Sequence replacements in a minibinder against a WapI family immunity protein

The target was a WapI family immunity protein from Veillonella, or possibly one domain of it.

Target sequence: MGVVEINLLGEYDRWYEYDVYIRGGSFAGKASFSITFDEYEVLLNTLEKMYKSLCGEAIISDSDTDDFVHITMLKYGHIKIESQLGRSWKDNWVKLSFESDQGLLRSIIQQFKSFSNNNTVN

Starting binder sequence: NEEEEEDAAEEAKLRRRIASAKHRLKRLLERIEANGATVERSEDPSVFQINDDGVSEATKVLVRLAFHVGRRLADTQEQLDLVLARMRAAQ

The two are predicted to dock like this:
């Protein structure tokens, strides 16, 4: 079904750099994202609250571009993923949208949590 | 009007992103040099060359990040150029 992979690229000066790979059906995209440590903590808390309460939404935003991953809780523990990856005022980028479930949300949370456990060299 | 306000807000956003990317790139390149690589800079902050022969794998990760941030800086600068051109054409 839908796939979301989040991979830490590195950290420096209280910033994380990571990439996001998303596949929806036959189409996939990959883009890089930047986030401060403070914004990361807010995002992670929002995602965990969303998972526990089964309501709400979260937006994974990039500091340098308008790229995003928007996650919305739906009825019955389903989620909607909407994303824009690799957009520039240039040629190649993708919008991907699909529905999934709280299992994917938990996976996304765990992948973000691994940033603090798998630090790269500064 | 709304179009002018939207362009001004977009310009301000892009200028903040450029400043942030320039700062982060400068810090990355300084750290890369501190770890033994050679960095050649140019007047354009998004344009540089790195010789990372003999540095650690961890430092090579920083090198990849630097090129990554540099590319985003260049893209954001192009976006600003387009917004400014649109604003000039509307006057």
């Amino acid at each position: 079904m839908g796939v979301v992979e989040i991979n830490l690229l590195g950290e420096y000066d209280r910033w994380y750099e990571y990439d996001v790979y998303i596949r929806g059906g036959s189409f996939a995209g990959k883009a890089s994202f930047s986030i401060t440590f403070d914004e990361y903590e807010v995002l992670l808390n929002t995602l965990e609250k969303m998972y526990k309460s089964l309501c709400g939404e979260a937006i994974i935003s990039d500091s340098d571009t308008d790229d995003f991953v928007h996650i919305t809780m739906l009825k019955y523990g389903h989620i909607k993923i909407e994303s824009q990856l690799g957009r520039s005022w240039k040629d190649n980028w993708v919008k991907l949208s699909f529905e999934s479930d709280q299992g994917l949300l938990r996976s996304i949370i765990q992948q973000f949590k691994s940033f603090s456990n798998n630090n790269t060299v500064n | 009007n709304e179009e002018e306000e939207e362009d001004a807000a977009e310009e301000a956003k892009l200028r903040r992103r450029i400043a942030s990317a320039k700062h982060r790139l400068k810090r990355l390149l300084e750290r890369i040099e501190a770890n033994g690589a050679t960095v050649e800079r140019s007047e354009d902050p998004s344009v540089f060359q790195i010789n990372d022969d003999g540095v650690s794998e961890a430092t090579k990760v920083l090198v990849r990040l630097a090129f990554h941030v540099g590319r985003r800086l260049a893209d954001t600068q192009e976006q600003l150029d387009l917004v400014l051109a649109r604003m000039r054409a509307a006057q």

All structures and all effects of sequence changes described here were predicted by computer, not measured.

The first variant carried Glu78→Lys, in the binder's second helix, and greatly underperformed the starting design in silico. Glu78 had made no consistent contact with the target, yet with lysine the binder could not be placed reliably. Reversing the charge in the vicinity of target Lys90 may have been unfavorable, but no lost contact accounted for the result. The starting design remained the incumbent, the best design so far and the basis for the next variant.

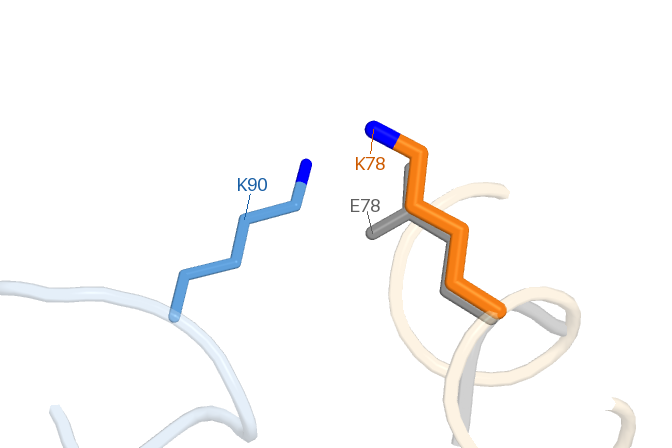
Glu78→Lys overlaid on the incumbent's pose near target Lys90, with the old side chain in gray, the new one in orange and target residues in blue. Throughout, dashed lines are the polar contacts of just the one model drawn; the description keeps to bonds found in a majority of the models.

His68→Phe, also in the second helix, was predicted to be strongly deleterious. The histidine had rested against target Ser32 and formed a hydrogen bond with it. Phenylalanine is somewhat larger and has no polar ring atoms, and the variant had no well-defined binding mode. The site may have been suited to a compact, polar ring.

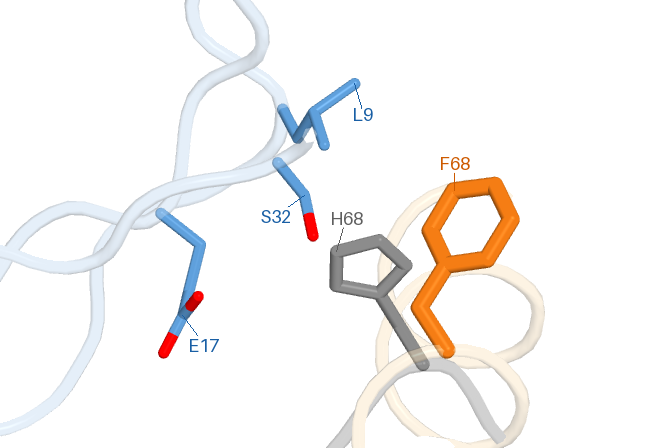
His68→Phe with target Leu9, Glu17 and Ser32.

With Arg17→His in the first helix, predicted affinity was lower. The arginine had lain along a target loop, touching Asp64 and Thr65, hydrogen bonding to the backbone of Ser63 and Thr65, and forming a salt bridge with Asp66. The histidine variant could not be positioned with certainty. Being shorter and mostly uncharged at neutral pH, histidine was probably a poor substitute against this acidic loop.

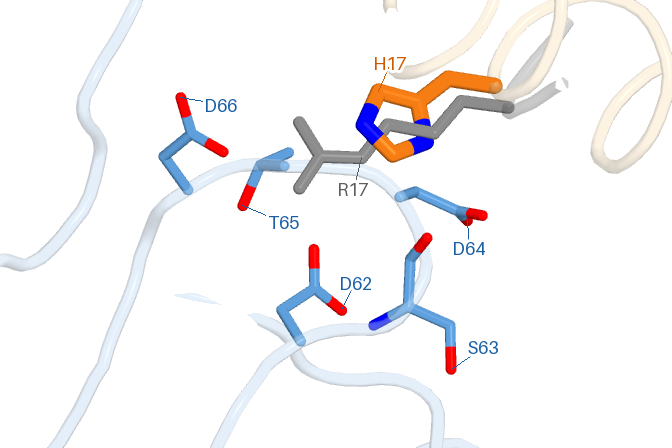
Arg17→His with the target loop from Asp62 to Asp66.

The replacement Leu65→Phe, in the second helix, was computed to be highly unfavorable. Leucine had fitted against target Leu9, Gly10, Tyr12 and Glu17, on the strands of the target. No dependable complex emerged with phenylalanine. Since both residues are hydrophobic, the likely difficulty was shape: a broad, rigid ring may not fit where a branched aliphatic side chain does.

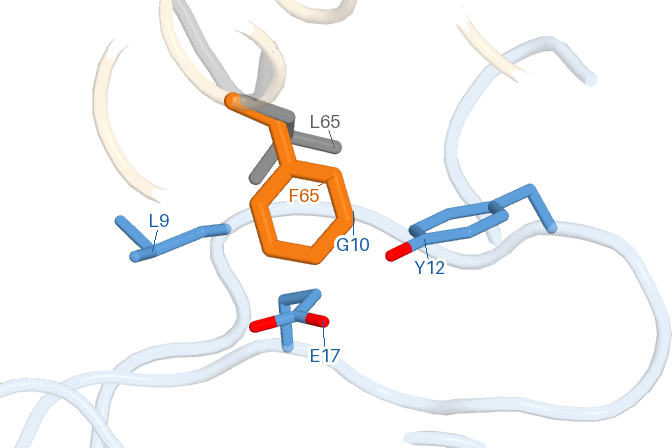
Leu65→Phe overlaid on the incumbent's pose, with target Leu9, Gly10, Tyr12 and Glu17.

Arg24→Glu, in the first helix, was predicted to destabilize the complex severely. Arg24 had used both parts of its side chain, lying against target Tyr12 and Trp15 while forming salt bridges with target Glu17 and Asp64. The variant's placement was uncertain. Glutamate would have brought a negative charge toward those same carboxylates, presumably turning attraction into repulsion.

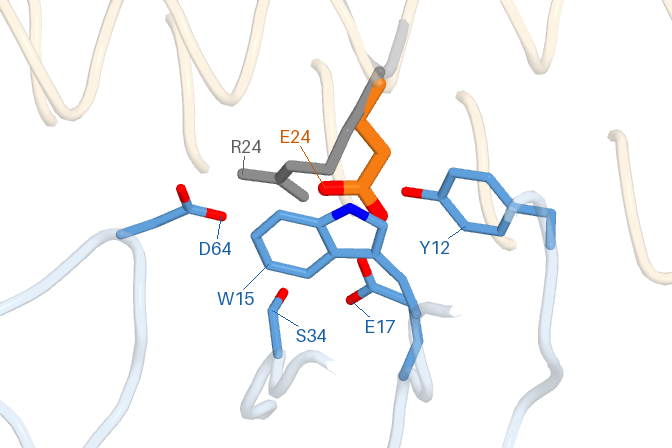
Arg24→Glu overlaid on the incumbent's pose, with target Tyr12, Trp15, Glu17, Ser34 and Asp64.

The variant with Asp75→Tyr in the second helix underperformed by a wide margin in silico. The aspartate had formed a salt bridge with target Lys90, and the tyrosine variant yielded no trustworthy pose. Loss of the charge pair, the bulk of the ring beside the target's loops, or both could have been responsible.

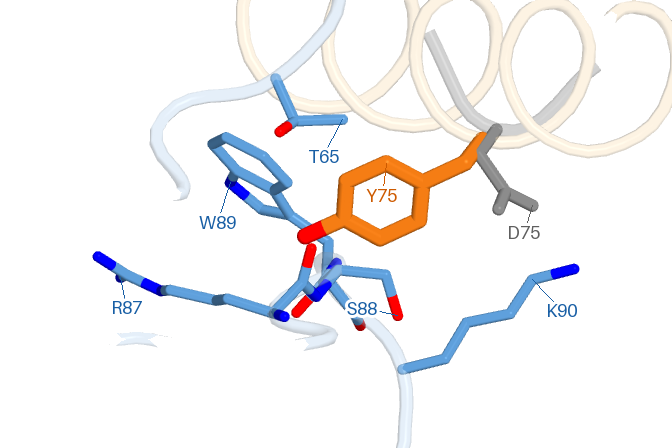
Asp75→Tyr overlaid on the incumbent's pose, with target Thr65, Arg87, Ser88, Trp89 and Lys90.

For Ala58→Leu, in the second helix, predicted affinity was much lower. Alanine had touched Val121 near the target's C terminus. Enlarging a small residue next to a hydrophobic partner can improve packing, but here it left the arrangement of the two proteins unresolved. There may have been too little room for leucine.

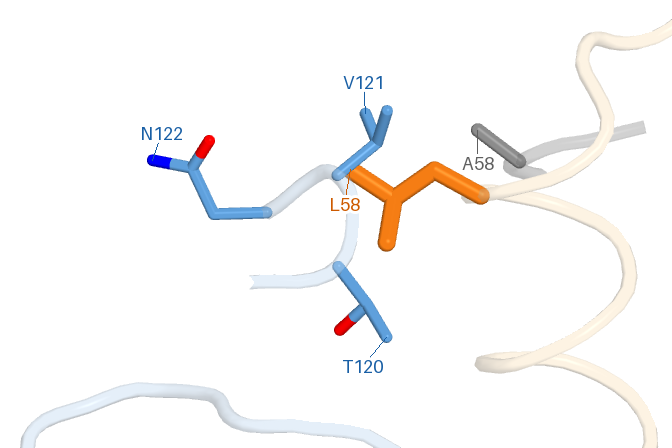
Ala58→Leu overlaid on the incumbent's pose, with target Thr120, Val121 and Asn122.

Glu78→Ser was computed to be very unfavorable. As with lysine at this position, the binder had no reliable pose, although the original glutamate lacked a regular partner on the target. Serine is small and neutral, so repulsion by an added positive charge could not explain both results. Glutamate may have contributed through longer-range electrostatics or by supporting the binder's helix.

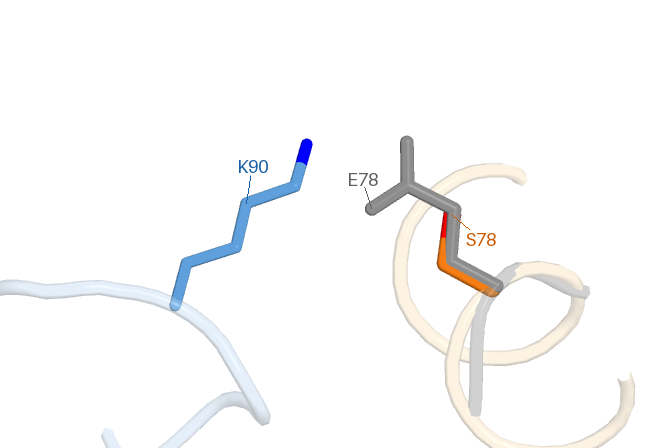
Glu78→Ser overlaid on the incumbent's pose near target Lys90.

Arg24→Trp was predicted to be highly deleterious. Tryptophan might in principle have stacked against target Tyr12 and Trp15, but it could not reproduce the arginine's salt bridges with target Glu17 and Asp64, and no convincing binding mode was found. Together with the glutamate variant, this suggested that the site needed a positive charge on a long, flexible side chain.

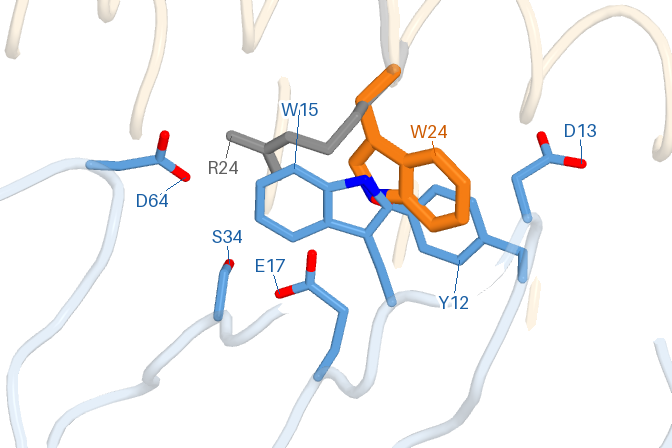
Arg24→Trp overlaid on the incumbent's pose, with target Tyr12, Asp13, Trp15, Glu17, Ser34 and Asp64.

Lys13→Ala, in the first helix, was predicted to destabilize the complex greatly. The lysine had formed a salt bridge with target Asp66, and without it the binder's position became uncertain. Alanine adds no bulk and is well tolerated in helices, so the missing charge was the simplest explanation. Binder Glu10 also lay close to target Asp66, and the lysine may have offset their repulsion.

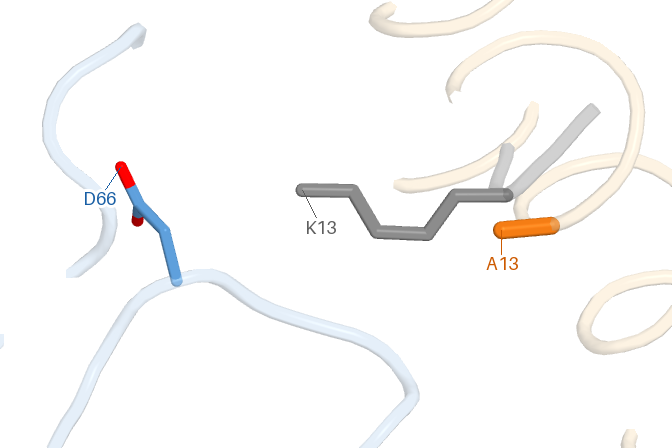
Lys13→Ala with target Asp66.

The variant carrying Ala74→Arg in the second helix outperformed the incumbent in silico. Neither alanine nor arginine made a sustained contact with the target, and elsewhere the contact between binder Ala58 and target Val121 disappeared. The contacts therefore did not explain the gain, although extra positive charge facing an acidic target could have helped at a distance. Arg74 was carried forward in the new incumbent.

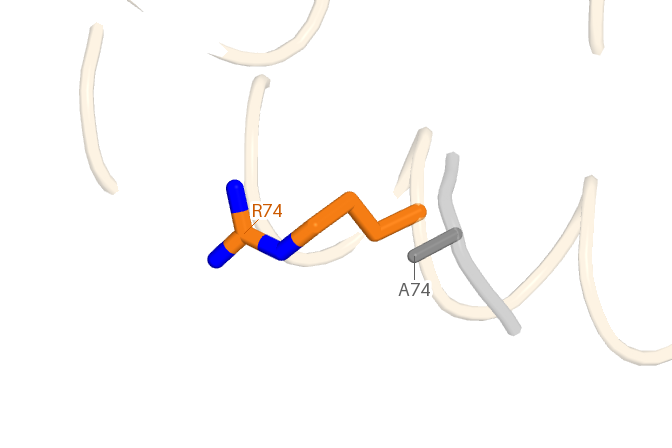
Ala74→Arg, with no target residue close enough to be drawn.

With Arg41→Tyr, in the binder's first strand, predicted affinity was far lower. Arg41 had no persistent contact with the target, yet the variant could not be assigned a dependable pose. Any cause was presumably indirect, such as a change in the binder's fold or overall charge. The incumbent kept Arg41.

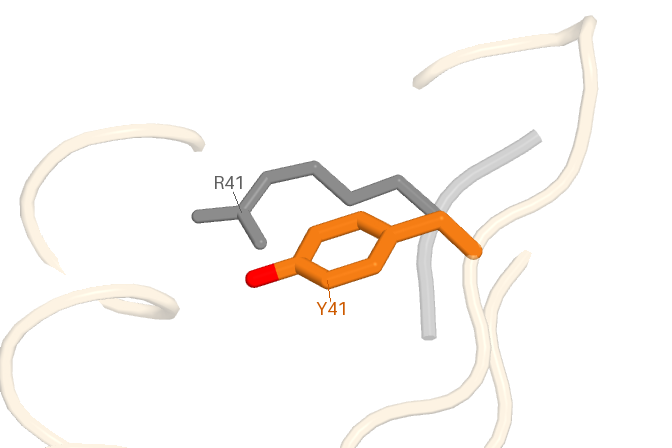
Arg41→Tyr, with no target residue close enough to be drawn.

His68→Tyr was computed to be strongly unfavorable. In this incumbent, His68 rested against target Leu9 and Glu17 and no longer showed its hydrogen bond to target Ser32. Tyrosine, like phenylalanine before it, left the binding mode undefined, despite having a hydroxyl group. Ring size thus offered a better common explanation than the loss of one particular hydrogen bond.

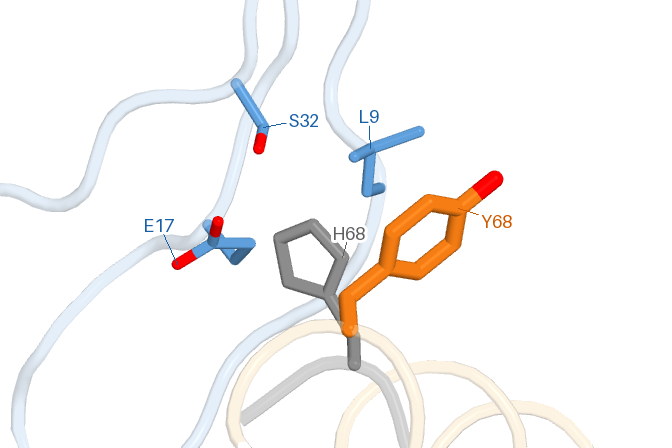
His68→Tyr with target Leu9, Glu17 and Ser32.

Arg31→Met, in the first helix, was predicted to be strongly beneficial. Arginine had only grazed target Tyr12, whereas methionine settled against it. Binder Arg24 also gained a hydrogen bond to target Ser34. A flexible, nonpolar side chain with a sulfur atom is well suited to an aromatic ring, and it probably covered Tyr12 without the cost of shielding a charge from water. This variant, with Met31 and Arg74, became the incumbent.

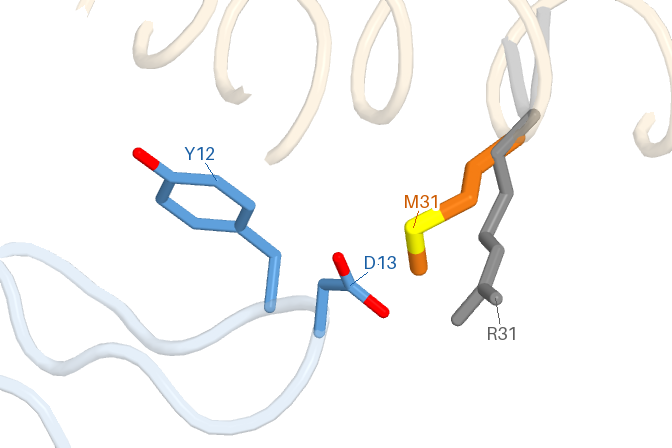
Arg31→Met with target Tyr12 and Asp13.

The Glu78→Ile variant underperformed the incumbent in silico. Isoleucine made a hydrophobic contact with target Trp89, where glutamate had made no lasting contact, but this evidently did not compensate for the change. Lysine, serine and isoleucine all removed a negative charge, consistent with an indirect role for Glu78 that the contacts did not reveal. A new contact was not by itself evidence of a better design.

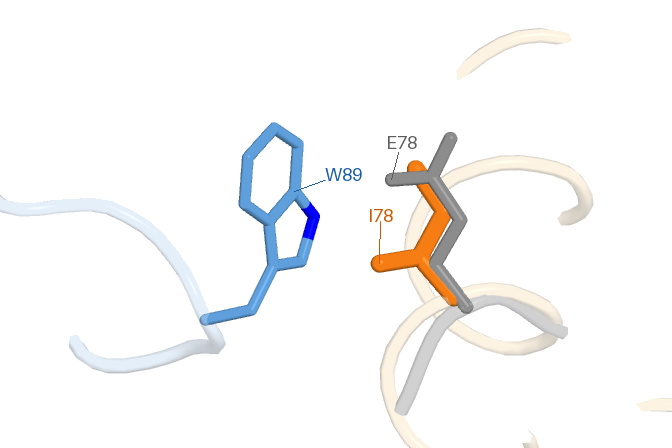
Glu78→Ile with target Trp89.

Leu65→Ala was predicted to destabilize the complex substantially. In the incumbent, leucine lay against target Leu9, Gly10 and Glu17, whereas alanine maintained no contact with the target. The methyl group was apparently too short to reach this surface. Taken with the phenylalanine variant, the result pointed to a narrow preference for side-chain size.

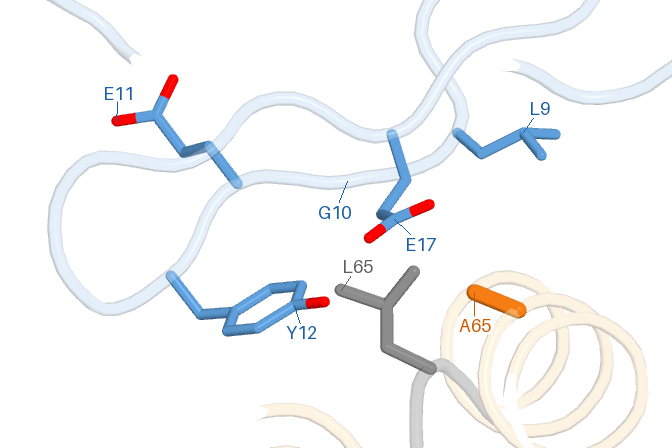
Leu65→Ala with target Leu9, Gly10, Glu11, Tyr12 and Glu17.

For Leu65→Glu, predicted affinity was much lower. The binder adopted a different pose, in which the glutamate merely brushed target Ser32 and Trp89. In the original pose, its carboxylate would have faced the nonpolar target Leu9 and the like-charged target Glu17, which may have driven the rearrangement. Leucine, apparently matched to the site in both size and hydrophobicity, was retained.

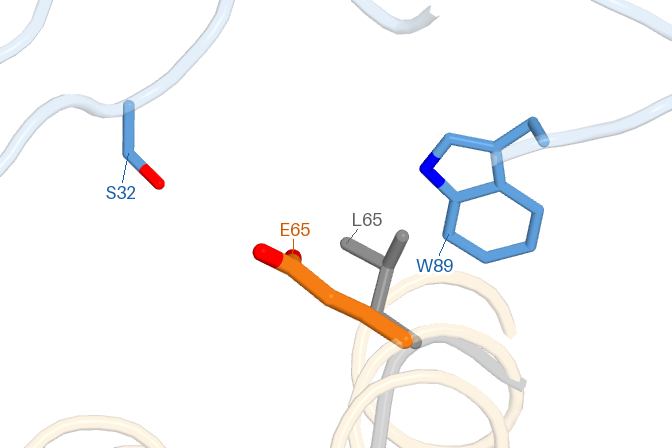
Leu65→Glu with target Ser32 and Trp89, the incumbent overlaid on the variant's pose.

Ala21→Gln, in the first helix, was computed to be favorable. Alanine had made no regular contact with the target, while the longer glutamine reached target Asp64. Binder Arg72 also gained a hydrogen bond to target Ser34 and recovered a salt bridge with target Glu17 that had been present in the starting design. A neutral, polar side chain plausibly filled space beside the acidic loop without adding repulsion, and it may have helped to position Arg72. The replacement was kept.

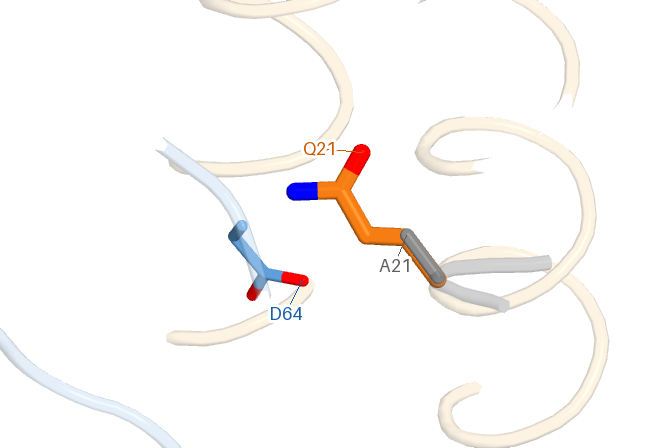
Ala21→Gln with target Asp64.

The best design overall combined Ala21→Gln, Arg31→Met and Ala74→Arg. It greatly outperformed the starting design in silico, and its interface was predicted with confidence.

Final binder sequence: NEEEEEDAAEEAKLRRRIASQKHRLKRLLEMIEANGATVERSEDPSVFQINDDGVSEATKVLVRLAFHVGRRLRDTQEQLDLVLARMRAAQ

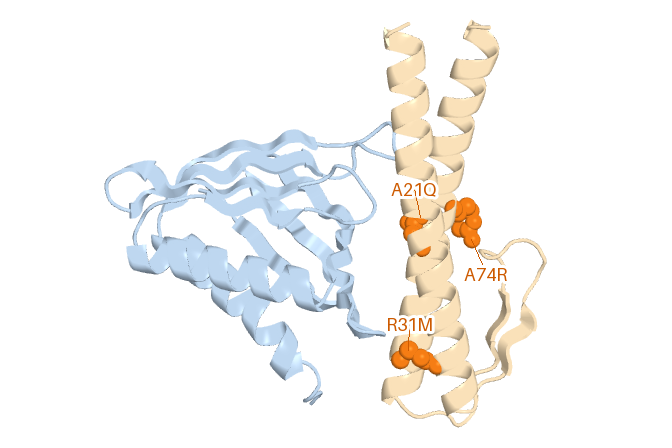
The whole final complex, with the target in pale blue, the binder in pale orange and the side chains that differ from the starting design as orange spheres.

The predictions favored a binder that met the target's acidic residues with long, positively charged side chains. Binder Lys13 and Arg17 paired with target Asp66, and Arg17 also hydrogen bonded to the backbone of target Thr65. Binder Arg24 engaged target Glu17 and Asp64 while lying against Tyr12 and Trp15. Binder Arg72 paired with target Glu17, Asp62 and Asp64, and binder Arg27 with target Asp13, although neither position was varied. Beside these charges, the neutral, polar Gln21 was favored over alanine next to target Asp64.

On the target's strands, the predictions favored closely fitted side chains of moderate size: binder Leu65 against target Leu9, Gly10 and Glu17, binder His68 against target Leu9 and Glu17, and binder Met31 alongside Leu28 on target Tyr12. Binder Gln79, which was not varied, extended the interface to target Ser88 and Trp89.

The computed results argued against removing the positive charge at binder positions 13, 17 and 24, introducing larger aromatic rings at 65 and 68, and shortening or charging the side chain at 65. Leucine at 58 and tyrosine at 75 were also disfavored, though both were tested only in the starting design. Positions without direct contacts could not be assumed to be free: the predictions favored keeping Arg41 and Glu78 and placing arginine at 74, for reasons the modelled interface did not show.